Target, a colicin immunity domain-containing protein from Pseudomonas: MNSPCVEYRDLMWKYLSGELSVLAFQMSYIDKFKGERRALDEDVFLLLDELFGDADAYTEDEGLLMEDSEFYLDEQRFKEKVKYVFDKLRLKTG

Starting antibody Fv: VH: EVQLQQSGAELVKPGASVKLSCTASGFDLYSSYVHWVKQRPEQGLEWIGRIKPFFGLTKYDPKFQGKATITADTSSNTAYLQLSSLTSEDTAVYYCARGRHLNYWGQGTTLTVSS VL: DIVLTQSQKFMSTSVGDRVSVTCKASQNVKNFLAWYQQKPGQSPKALIYSADNRHSGVPDRFTGSGSGTDFTLTISNVQSEDLAEYFCQQSKVGPFTFGGGTKLEIK

The two are predicted to dock like this:
């Protein structure tokens, strides 16, 4: 049985382990969260929703990064947040 | 349940400073974006700035540079907006809001600056 | 700053109707455009993010569309509880900016 937590945790692990590129992860995560219809625990939803915002802010466009480097995320900062959320979900799934 | 509980209404004199608070429950402020927004009937909604405690980043609208200071205390799960050198132009309702998409809003704090 | 213009300040409609609220940006904001609802005496409530995505719990009669500079919030099958002011907001470039609002009256 795959709970929502396990599914999102495993997707994040594919990125953190190097199986997925940052762009492949970004696309997959955004599509998965936008299509999410299940009743999630509220704390899980809020973690995933915040990471969705970070995924949406990730860019390789140097113009956007120069324009608002504190709003747009480069890969280093995005990966730090993915690791944080992964660790939180791992604690909930044992 | 998720709540952003803002501090109560303030009545202050011109020239003073005030510090408004926004306490989160049901989620960890550390991992969130917290925005502050000013609302006046004739000027609508104005974004003041945001803090992202996870990254140690704070950004302001240039119009509020020097007027506003946004901070967070992650141990108390509370964000703050300090406004200095108050004038009648600072009379407004101030909201805190969570997330990149401002998807959760506090109830607002009414600030009245009057002599 | 990116200026968002909501050309209609007031709109009047009836229950069951379909209405469209428009928002025009002074610069290309791609899909970084959101819609908020504010009922009298209440704080704003998020409706739409990234131009066309509904937030959780928002009825499907609210639909966002558009990209670039021209955006629309469509409310189908208008209900009496939709009496509110509607704001667009851009998040492509700081400072974030809001439209001037459109007040929807239900007859």
């Amino acid at each position: 049985m795959n709970s929502p937590c396990v599914e999102y945790r495993d997707l994040m692990w594919k990125y953190l382990s190097g199986e997925l590129s940052v762009l492949a992860f970004q696309m997959s995560y955004i599509d998965k969260f936008k299509g999410e219809r299940r009743a999630l625990d509220e704390d899980v939803f809020l973690l995933l929703d915040e990471l969705f915002g970070d995924a949406d802010a990730y860019t390789e466009d140097e113009g956007l990064l120069m324009e608002d480097s504190e709003f747009y995320l480069d890969e280093q900062r995005f990966k730090e947040k993915v690791k944080y959320v992964f660790d939180k979900l791992r604690l909930k799934t044992g | 349940e998720v709540q952003l509980q803002q501090s109560g209404a303030e009545l202050v004199k011109p020239g003073a400073s005030v510090k408004l608070s926004c306490t989160a429950s049901g989620f960890d402020l550390y991992s969130s974006y917290v925005h502050w927004v000013k609302q006046r009937p004739e000027q609508g909604l104005e974004w003041i700035g945001r803090i992202k405690p996870f990254f140690g980043l704070t950004k302001y609208d240039p119009k509020f540079q020097g007027k506003a200071t946004i901070t967070a205390d992650t141990s108390s799960n509370t964000a703050y907006l300090q406004l200095s050198s108050l004038t009648s132009e600072d009379t407004a309702v101030y909201y805190c809001a969570r997330g990149r998409h401002l998807n959760y809003w506090g109830q607002g704090t009414t600030l009245t600056v009057s002599s | 700053d990116i200026v968002l213009t909501q050309s209609q300040k007031f709109m009047s409609t009836s229950v069951g109707d379909r209405v469209s609220v428009t928002c025009k940006a002074s610069q290309n904001v791609k899909n970084f455009l959101a819609w908020y609802q504010q009922k009298p005496g209440q704080s704003p409530k998020a409706l739409i993010y990234s131009a066309d995505n509904r937030h959780s719990g928002v009825p499907d009669r609210f639909t966002g569309s558009g990209s670039g500079t021209d955006f629309t919030l469509t409310i189908s099958n208008v209900q009496s509880e939709d009496l509110a002011e509607y704001f667009c907001q851009q998040s492509k470039v700081g400072p974030f900016t809001f439209g001037g609002g459109t007040k929807l009256e239900i007859k």

Binder residues carry H: (heavy chain) or L: (light chain), and target residues have no prefix. Numbering is sequential along each chain. All structures and binding outcomes here were computed, not measured.

The site was mostly helical. Acidic residues such as D49, E50, D54 and D56 lay among the nonpolar L46 and F52, with F33 and K34 nearby. A loop supplied D68, E70 and F71, and the following helix presented R77, E80, K81 and Y84.

## Trial 1: H:59 and L:93

When K to R at position H:59 and V to N at position L:93 were introduced into the starting design, predicted binding was essentially unchanged. Arginine preserved the salt bridge to D68 and also lay against E70 and F71, while asparagine gave up valine's contact with E67. Neither mutation was kept.

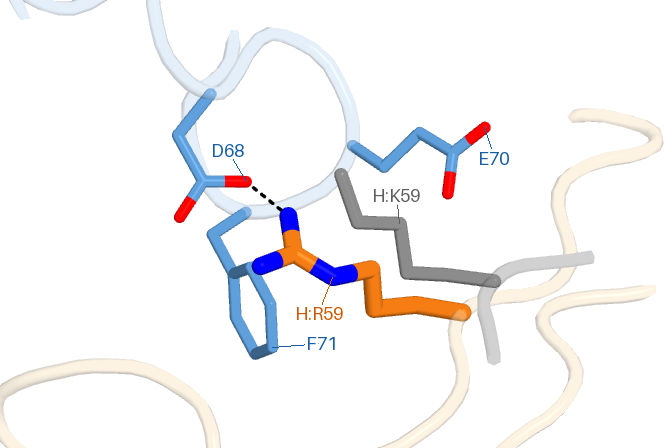
K to R at position H:59 beside D68, E70 and F71, with the old side chain gray, the new one orange and target residues blue. Dashes in these pictures mark polar contacts in a single prediction; the text counts only contacts that most of the models share.

## Trial 2: H:30 and H:101

With Y to Q at position H:30 and H to N at position H:101, the modelled interface bound about as well as the starting design, which stayed in place. Glutamine lost tyrosine's packing against Y84, and asparagine only grazed D49 and F52, where histidine had rested on F52. Those ring contacts were apparently dispensable, or offset by gains elsewhere.

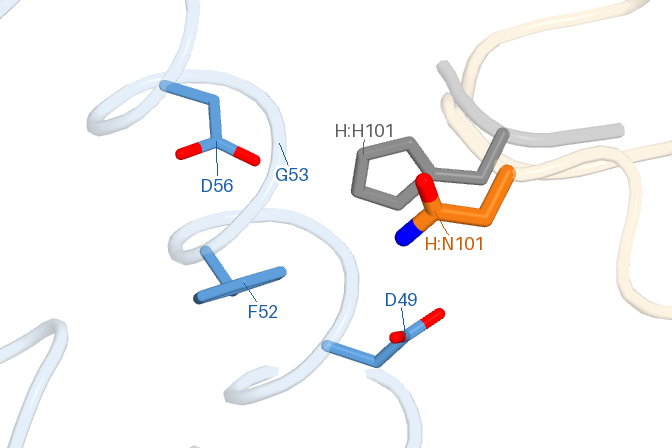
H to N at position H:101, with D49, F52, G53 and D56.

## Trial 3: H:55 and L:32

F to S at position H:55 with F to L at position L:32 was predicted to be highly detrimental relative to the starting design, and was dropped. H:F55 had covered L73 and R77, whereas L:F32 had only brushed D56 and Y72. Serine probably could not replace that nonpolar surface, but the variant could not be placed reliably on the target, so its contacts were unknown.

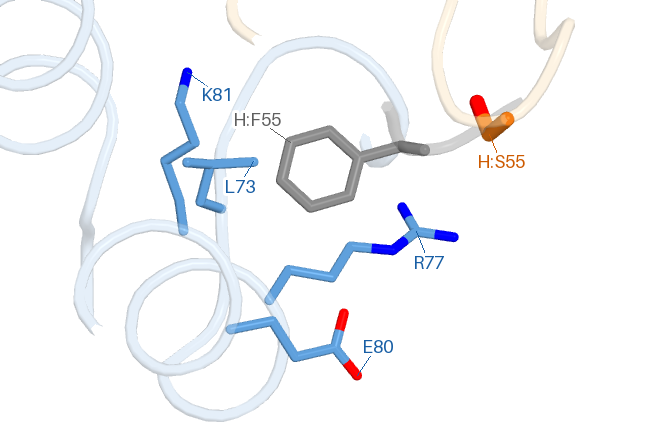
F to S at position H:55, overlaid on the earlier design's pose, with L73, R77, E80 and K81.

## Trial 4: H:27 and H:54

F to D at position H:27 and F to L at position H:54 sent predicted binding down from the starting design, and were discarded. Aspartate still touched L46, but leucine made no lasting contact where H:F54 had lain across E80, K81 and Y84. A broad ring plausibly suited those long side chains and the tyrosine better. H:R98 also lost its salt bridge to D49.

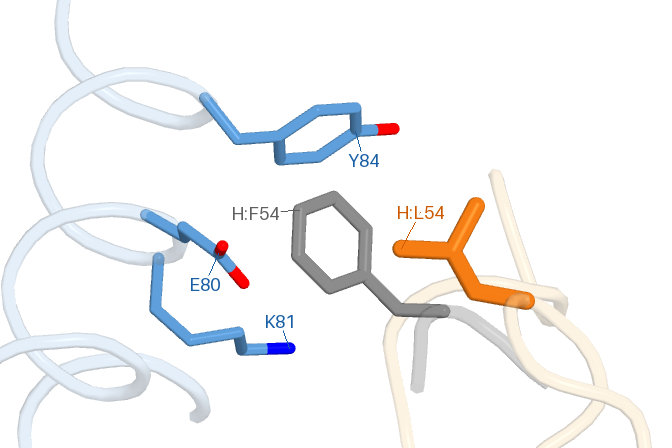
F to L at position H:54, with E80, K81 and Y84.

## Trial 5: H:55 and H:100

When F to D at position H:55 and R to L at position H:100 entered the starting design, predicted binding was greatly weakened, and neither was kept. The mutations removed the ring on L73 and R77 and an arginine that had paired with D56 while lying along G53, A57 and F71. Both made the binder more negative, probably a poor match for an acidic site, although no dependable binding geometry emerged to support this.

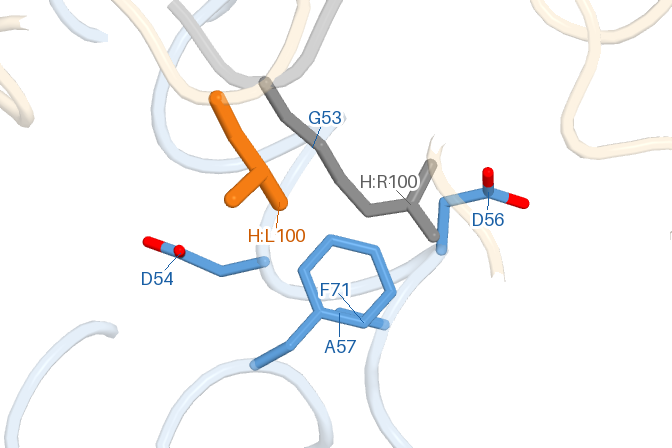
R to L at position H:100, with G53, D54, D56, A57 and F71.

## Trial 6: H:101 and L:53

For the variant with H to Y at position H:101 and N to F at position L:53, the modelled interface bound better than the starting design. Tyrosine traded histidine's F52 contact for a hydrogen bond to D56. Phenylalanine gave up asparagine's hydrogen bond to K34 but settled against F33, K34 and F52, suggesting that this aromatic patch suited a ring. The pair, whose effects were not separated, made the best design so far.

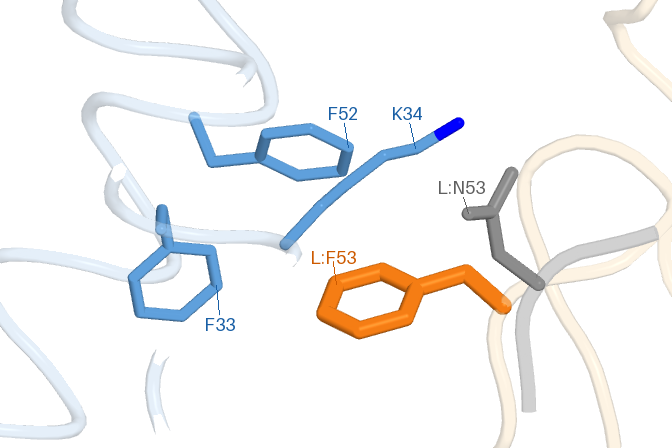
N to F at position L:53, with F33, K34 and F52.

## Trial 7: H:28 and H:31

D to M at position H:28 with S to E at position H:31 was computed to be about neutral relative to the best design so far, and was not adopted. Methionine lost aspartate's hydrogen bond to Y84. Glutamate kept the backbone bond to K81, hydrogen-bonded to Y84 and formed a salt bridge with K88, so gains and losses may have cancelled.

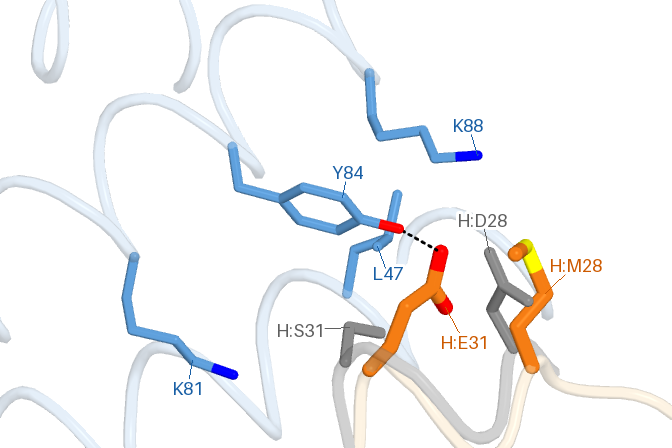
S to E at position H:31 and D to M at position H:28, with L47, K81, Y84 and K88.

## Trial 8: H:27 and H:31

F to L at position H:27 and S to V at position H:31 left predicted binding flat against the best design so far, which was retained. Leucine sat against L46, which phenylalanine only skimmed in this design. Valine reproduced serine's Y84 packing and its hydrogen bond to K81, a backbone interaction that needed no particular side chain.

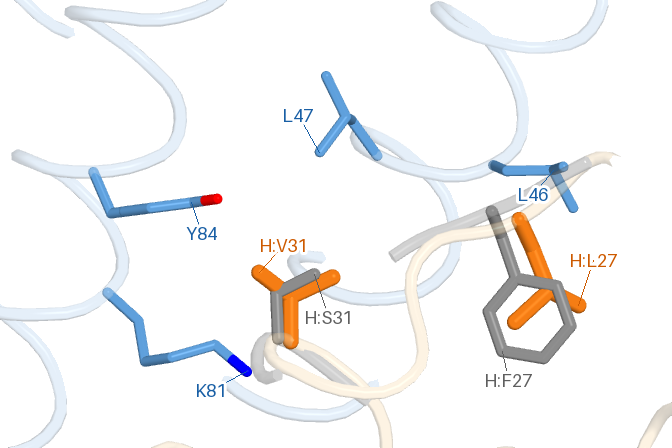
S to V at position H:31 and F to L at position H:27, with L46, L47, K81 and Y84.

## Trial 9: L:50 and L:94

When S to E at position L:50 and G to M at position L:94 were added to the best design so far, predicted binding weakened, and both were dropped. Unlike the lightly touching serine, glutamate formed a salt bridge with K34, but it also approached D56 and was probably repelled. Methionine reached F71 at the cost of glycine's backbone hydrogen bond to D68.

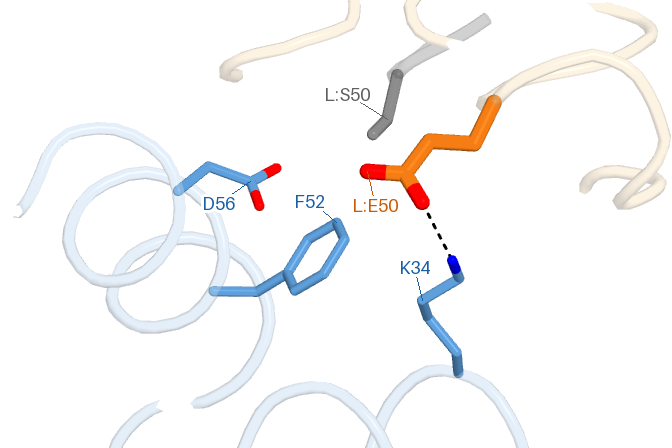
S to E at position L:50, with K34, F52 and D56.

## Trial 10: H:52 and H:55

With K to L at position H:52 and F to M at position H:55, the modelled interface bound worse than the best design so far. Leucine could not replace lysine's hydrogen bond to the E70 backbone and hardly reached K81. Methionine held R77 but not L73. Either loss could have contributed, and the pair was set aside.

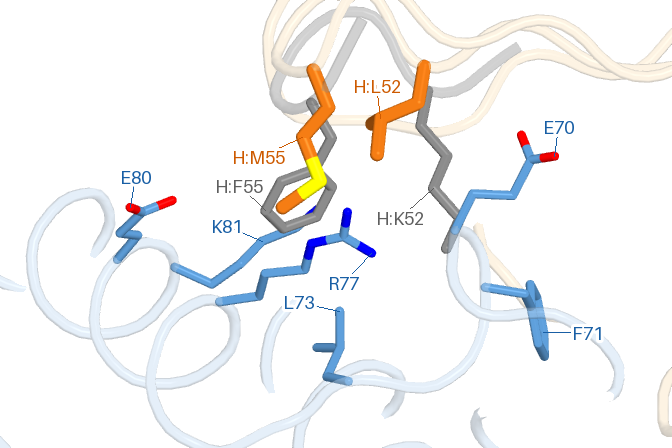
F to M at position H:55 and K to L at position H:52, with E70, L73, R77 and K81.

## Trial 11: H:33 and H:101

Y to W at position H:33 with Y to K at position H:101 was predicted to be strongly detrimental relative to the best design so far, and was discarded. Tryptophan lost the hydrogen bond to D54, instead touching F71 and bonding to E50 through its backbone. Lysine turned the D56 hydrogen bond into a salt bridge. Neighbouring contacts shifted too, but none clearly explained so large a drop.

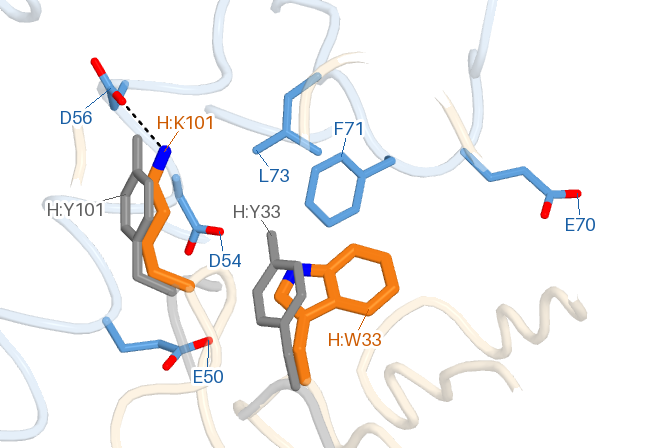
Y to W at position H:33 and Y to K at position H:101, with E50, D54, D56 and F71.

## Trial 12: H:32 and H:52

S to P at position H:32 and K to Y at position H:52 moved predicted binding up from the best design so far, and both were carried forward. Proline rested against E50 in place of serine's hydrogen bond, and H:S31 took over bonding to E50. Tyrosine left the E70 backbone, hydrogen-bonded to D54 and K81, and lay against K81. Its ring and hydroxyl plausibly offered reach and polarity that leucine had lacked, though proline may have shared the credit.

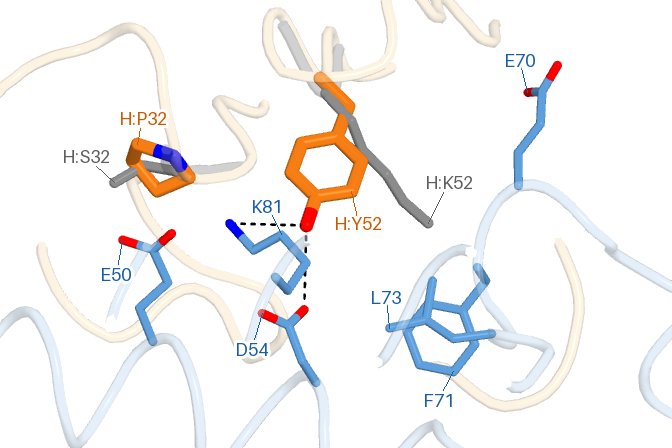
K to Y at position H:52 and S to P at position H:32, with E50, D54, E70 and K81.

## Trial 13: H:104 and L:93

When Y to I at position H:104 and V to Y at position L:93 were put into the best design so far, predicted binding barely changed, and neither was kept. Isoleucine lost most of the packing on L46. The new tyrosine reached L64, where valine had merely grazed E67, perhaps exchanging one nonpolar contact for another.

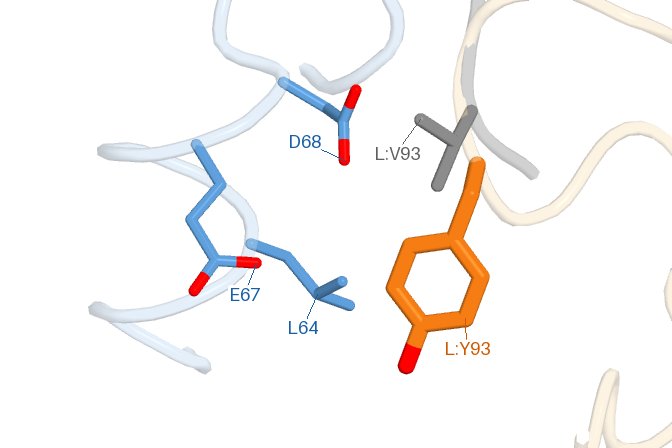
V to Y at position L:93, with L64, E67 and D68.

## Trial 14: H:32 and H:54

For the variant with P to N at position H:32 and F to Q at position H:54, the modelled interface bound worse than the best design so far, which stood. Asparagine retained little of proline's E50 contact, and glutamine, like leucine earlier, failed to engage E80, K81 and Y84. H:R100 also came close to K81, a possible source of repulsion.

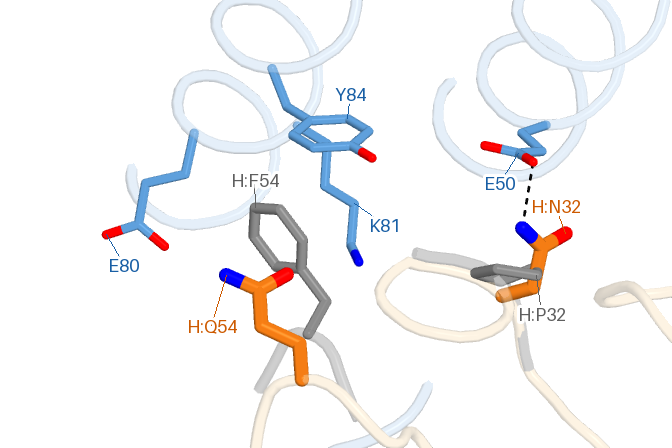
F to Q at position H:54 and P to N at position H:32, with E50, E80, K81 and Y84.

## Trial 15: H:31 and H:57

S to G at position H:31 with L to T at position H:57 was predicted to be beneficial, and the variant replaced the best design so far. Glycine shed serine's contacts with E50 and Y84 but kept the backbone bond to K81. Threonine preserved leucine's packing on E70 and added a hydrogen bond to it. That bond, or glycine's flexibility beside H:P32, may have explained the gain.

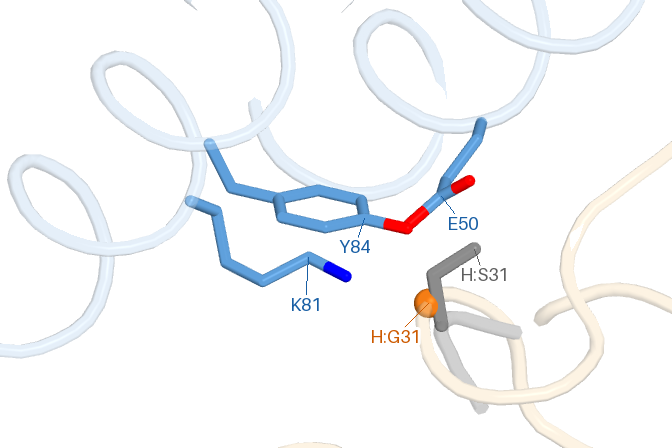
S to G at position H:31, with E50, K81 and Y84.

## Trial 16: H:54 and L:53

F to T at position H:54 and F to Q at position L:53 took predicted binding far below the best design so far, and were dropped. Threonine had no stable hold on E80, K81 or Y84, and glutamine kept K34 but lost F33 and F52. Removing aromatic packing from separate patches at once probably accounted for the size of the fall.

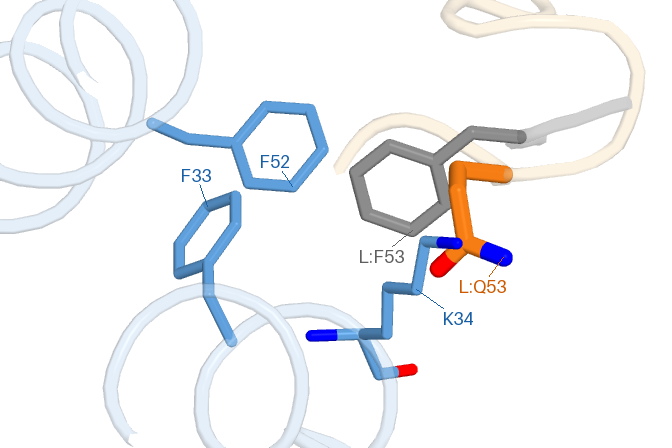
F to Q at position L:53, with F33, K34 and F52.

## Trial 17: L:53 and L:93

When F to L at position L:53 and V to L at position L:93 were introduced into the best design so far, predicted binding weakened, and neither was kept. L:L53 touched K34 but not F33 or F52, suggesting that hydrophobicity alone could not replace the ring. L:L93 left E67 and only brushed Y72, although earlier variants at that position had been tolerated.

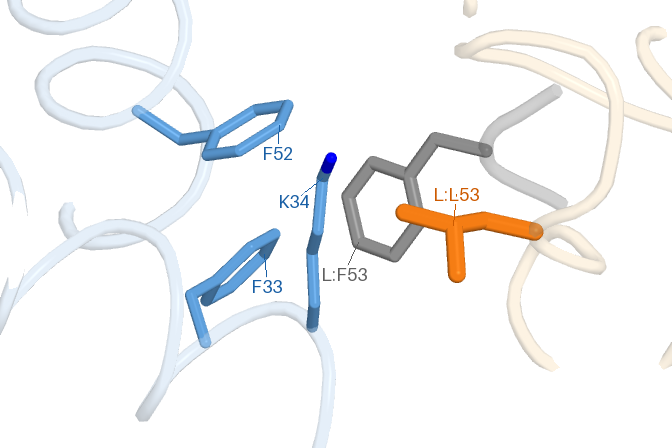
F to L at position L:53, with F33, K34 and F52.

## The resulting design

The overall best came from trial 15 and was predicted to bind far better than the start. It carried H:G31, H:P32, H:Y52, H:T57, H:Y101 and L:F53.

Final sequence: VH: EVQLQQSGAELVKPGASVKLSCTASGFDLYGPYVHWVKQRPEQGLEWIGRIYPFFGTTKYDPKFQGKATITADTSSNTAYLQLSSLTSEDTAVYYCARGRYLNYWGQGTTLTVSS VL: DIVLTQSQKFMSTSVGDRVSVTCKASQNVKNFLAWYQQKPGQSPKALIYSADFRHSGVPDRFTGSGSGTDFTLTISNVQSEDLAEYFCQQSKVGPFTFGGGTKLEIK

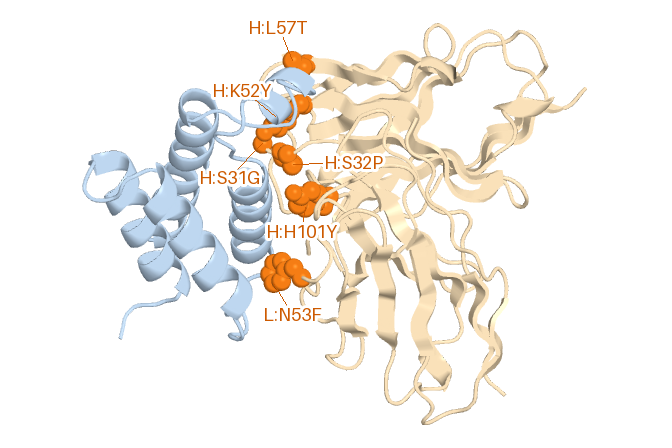
The whole final complex, with the target pale blue, the binder pale orange and side chains that differ from the start as orange spheres.

## What the predictions favored

The predictions favored phenylalanine at H:54, against E80, K81 and Y84, and at L:53, against F33, K34 and F52. Every variant replacing either ring fared worse, as did every variant lacking H:F55 beside R77. Mutations always came in pairs, so these assignments remained inferences.

Acidic target residues were met by positive charges: H:R50 and H:K59 at D68, H:R98 at E50 and H:R100 at D54. Hydroxyl groups complemented them, with H:Y33 and H:T57 at E70 and H:Y101 at D56. The favored design also placed H:Y52 against K81, with compact glycine and proline at H:31 and H:32. Positions H:31 and L:93 accepted varied side chains.

The predictions argued against non-aromatic replacements for the key phenylalanines, a negative charge near D56, and tryptophan at H:33 combined with lysine at H:101. An added salt bridge was no guarantee of better predicted binding, and the gains came with close packing and hydroxyl hydrogen bonds.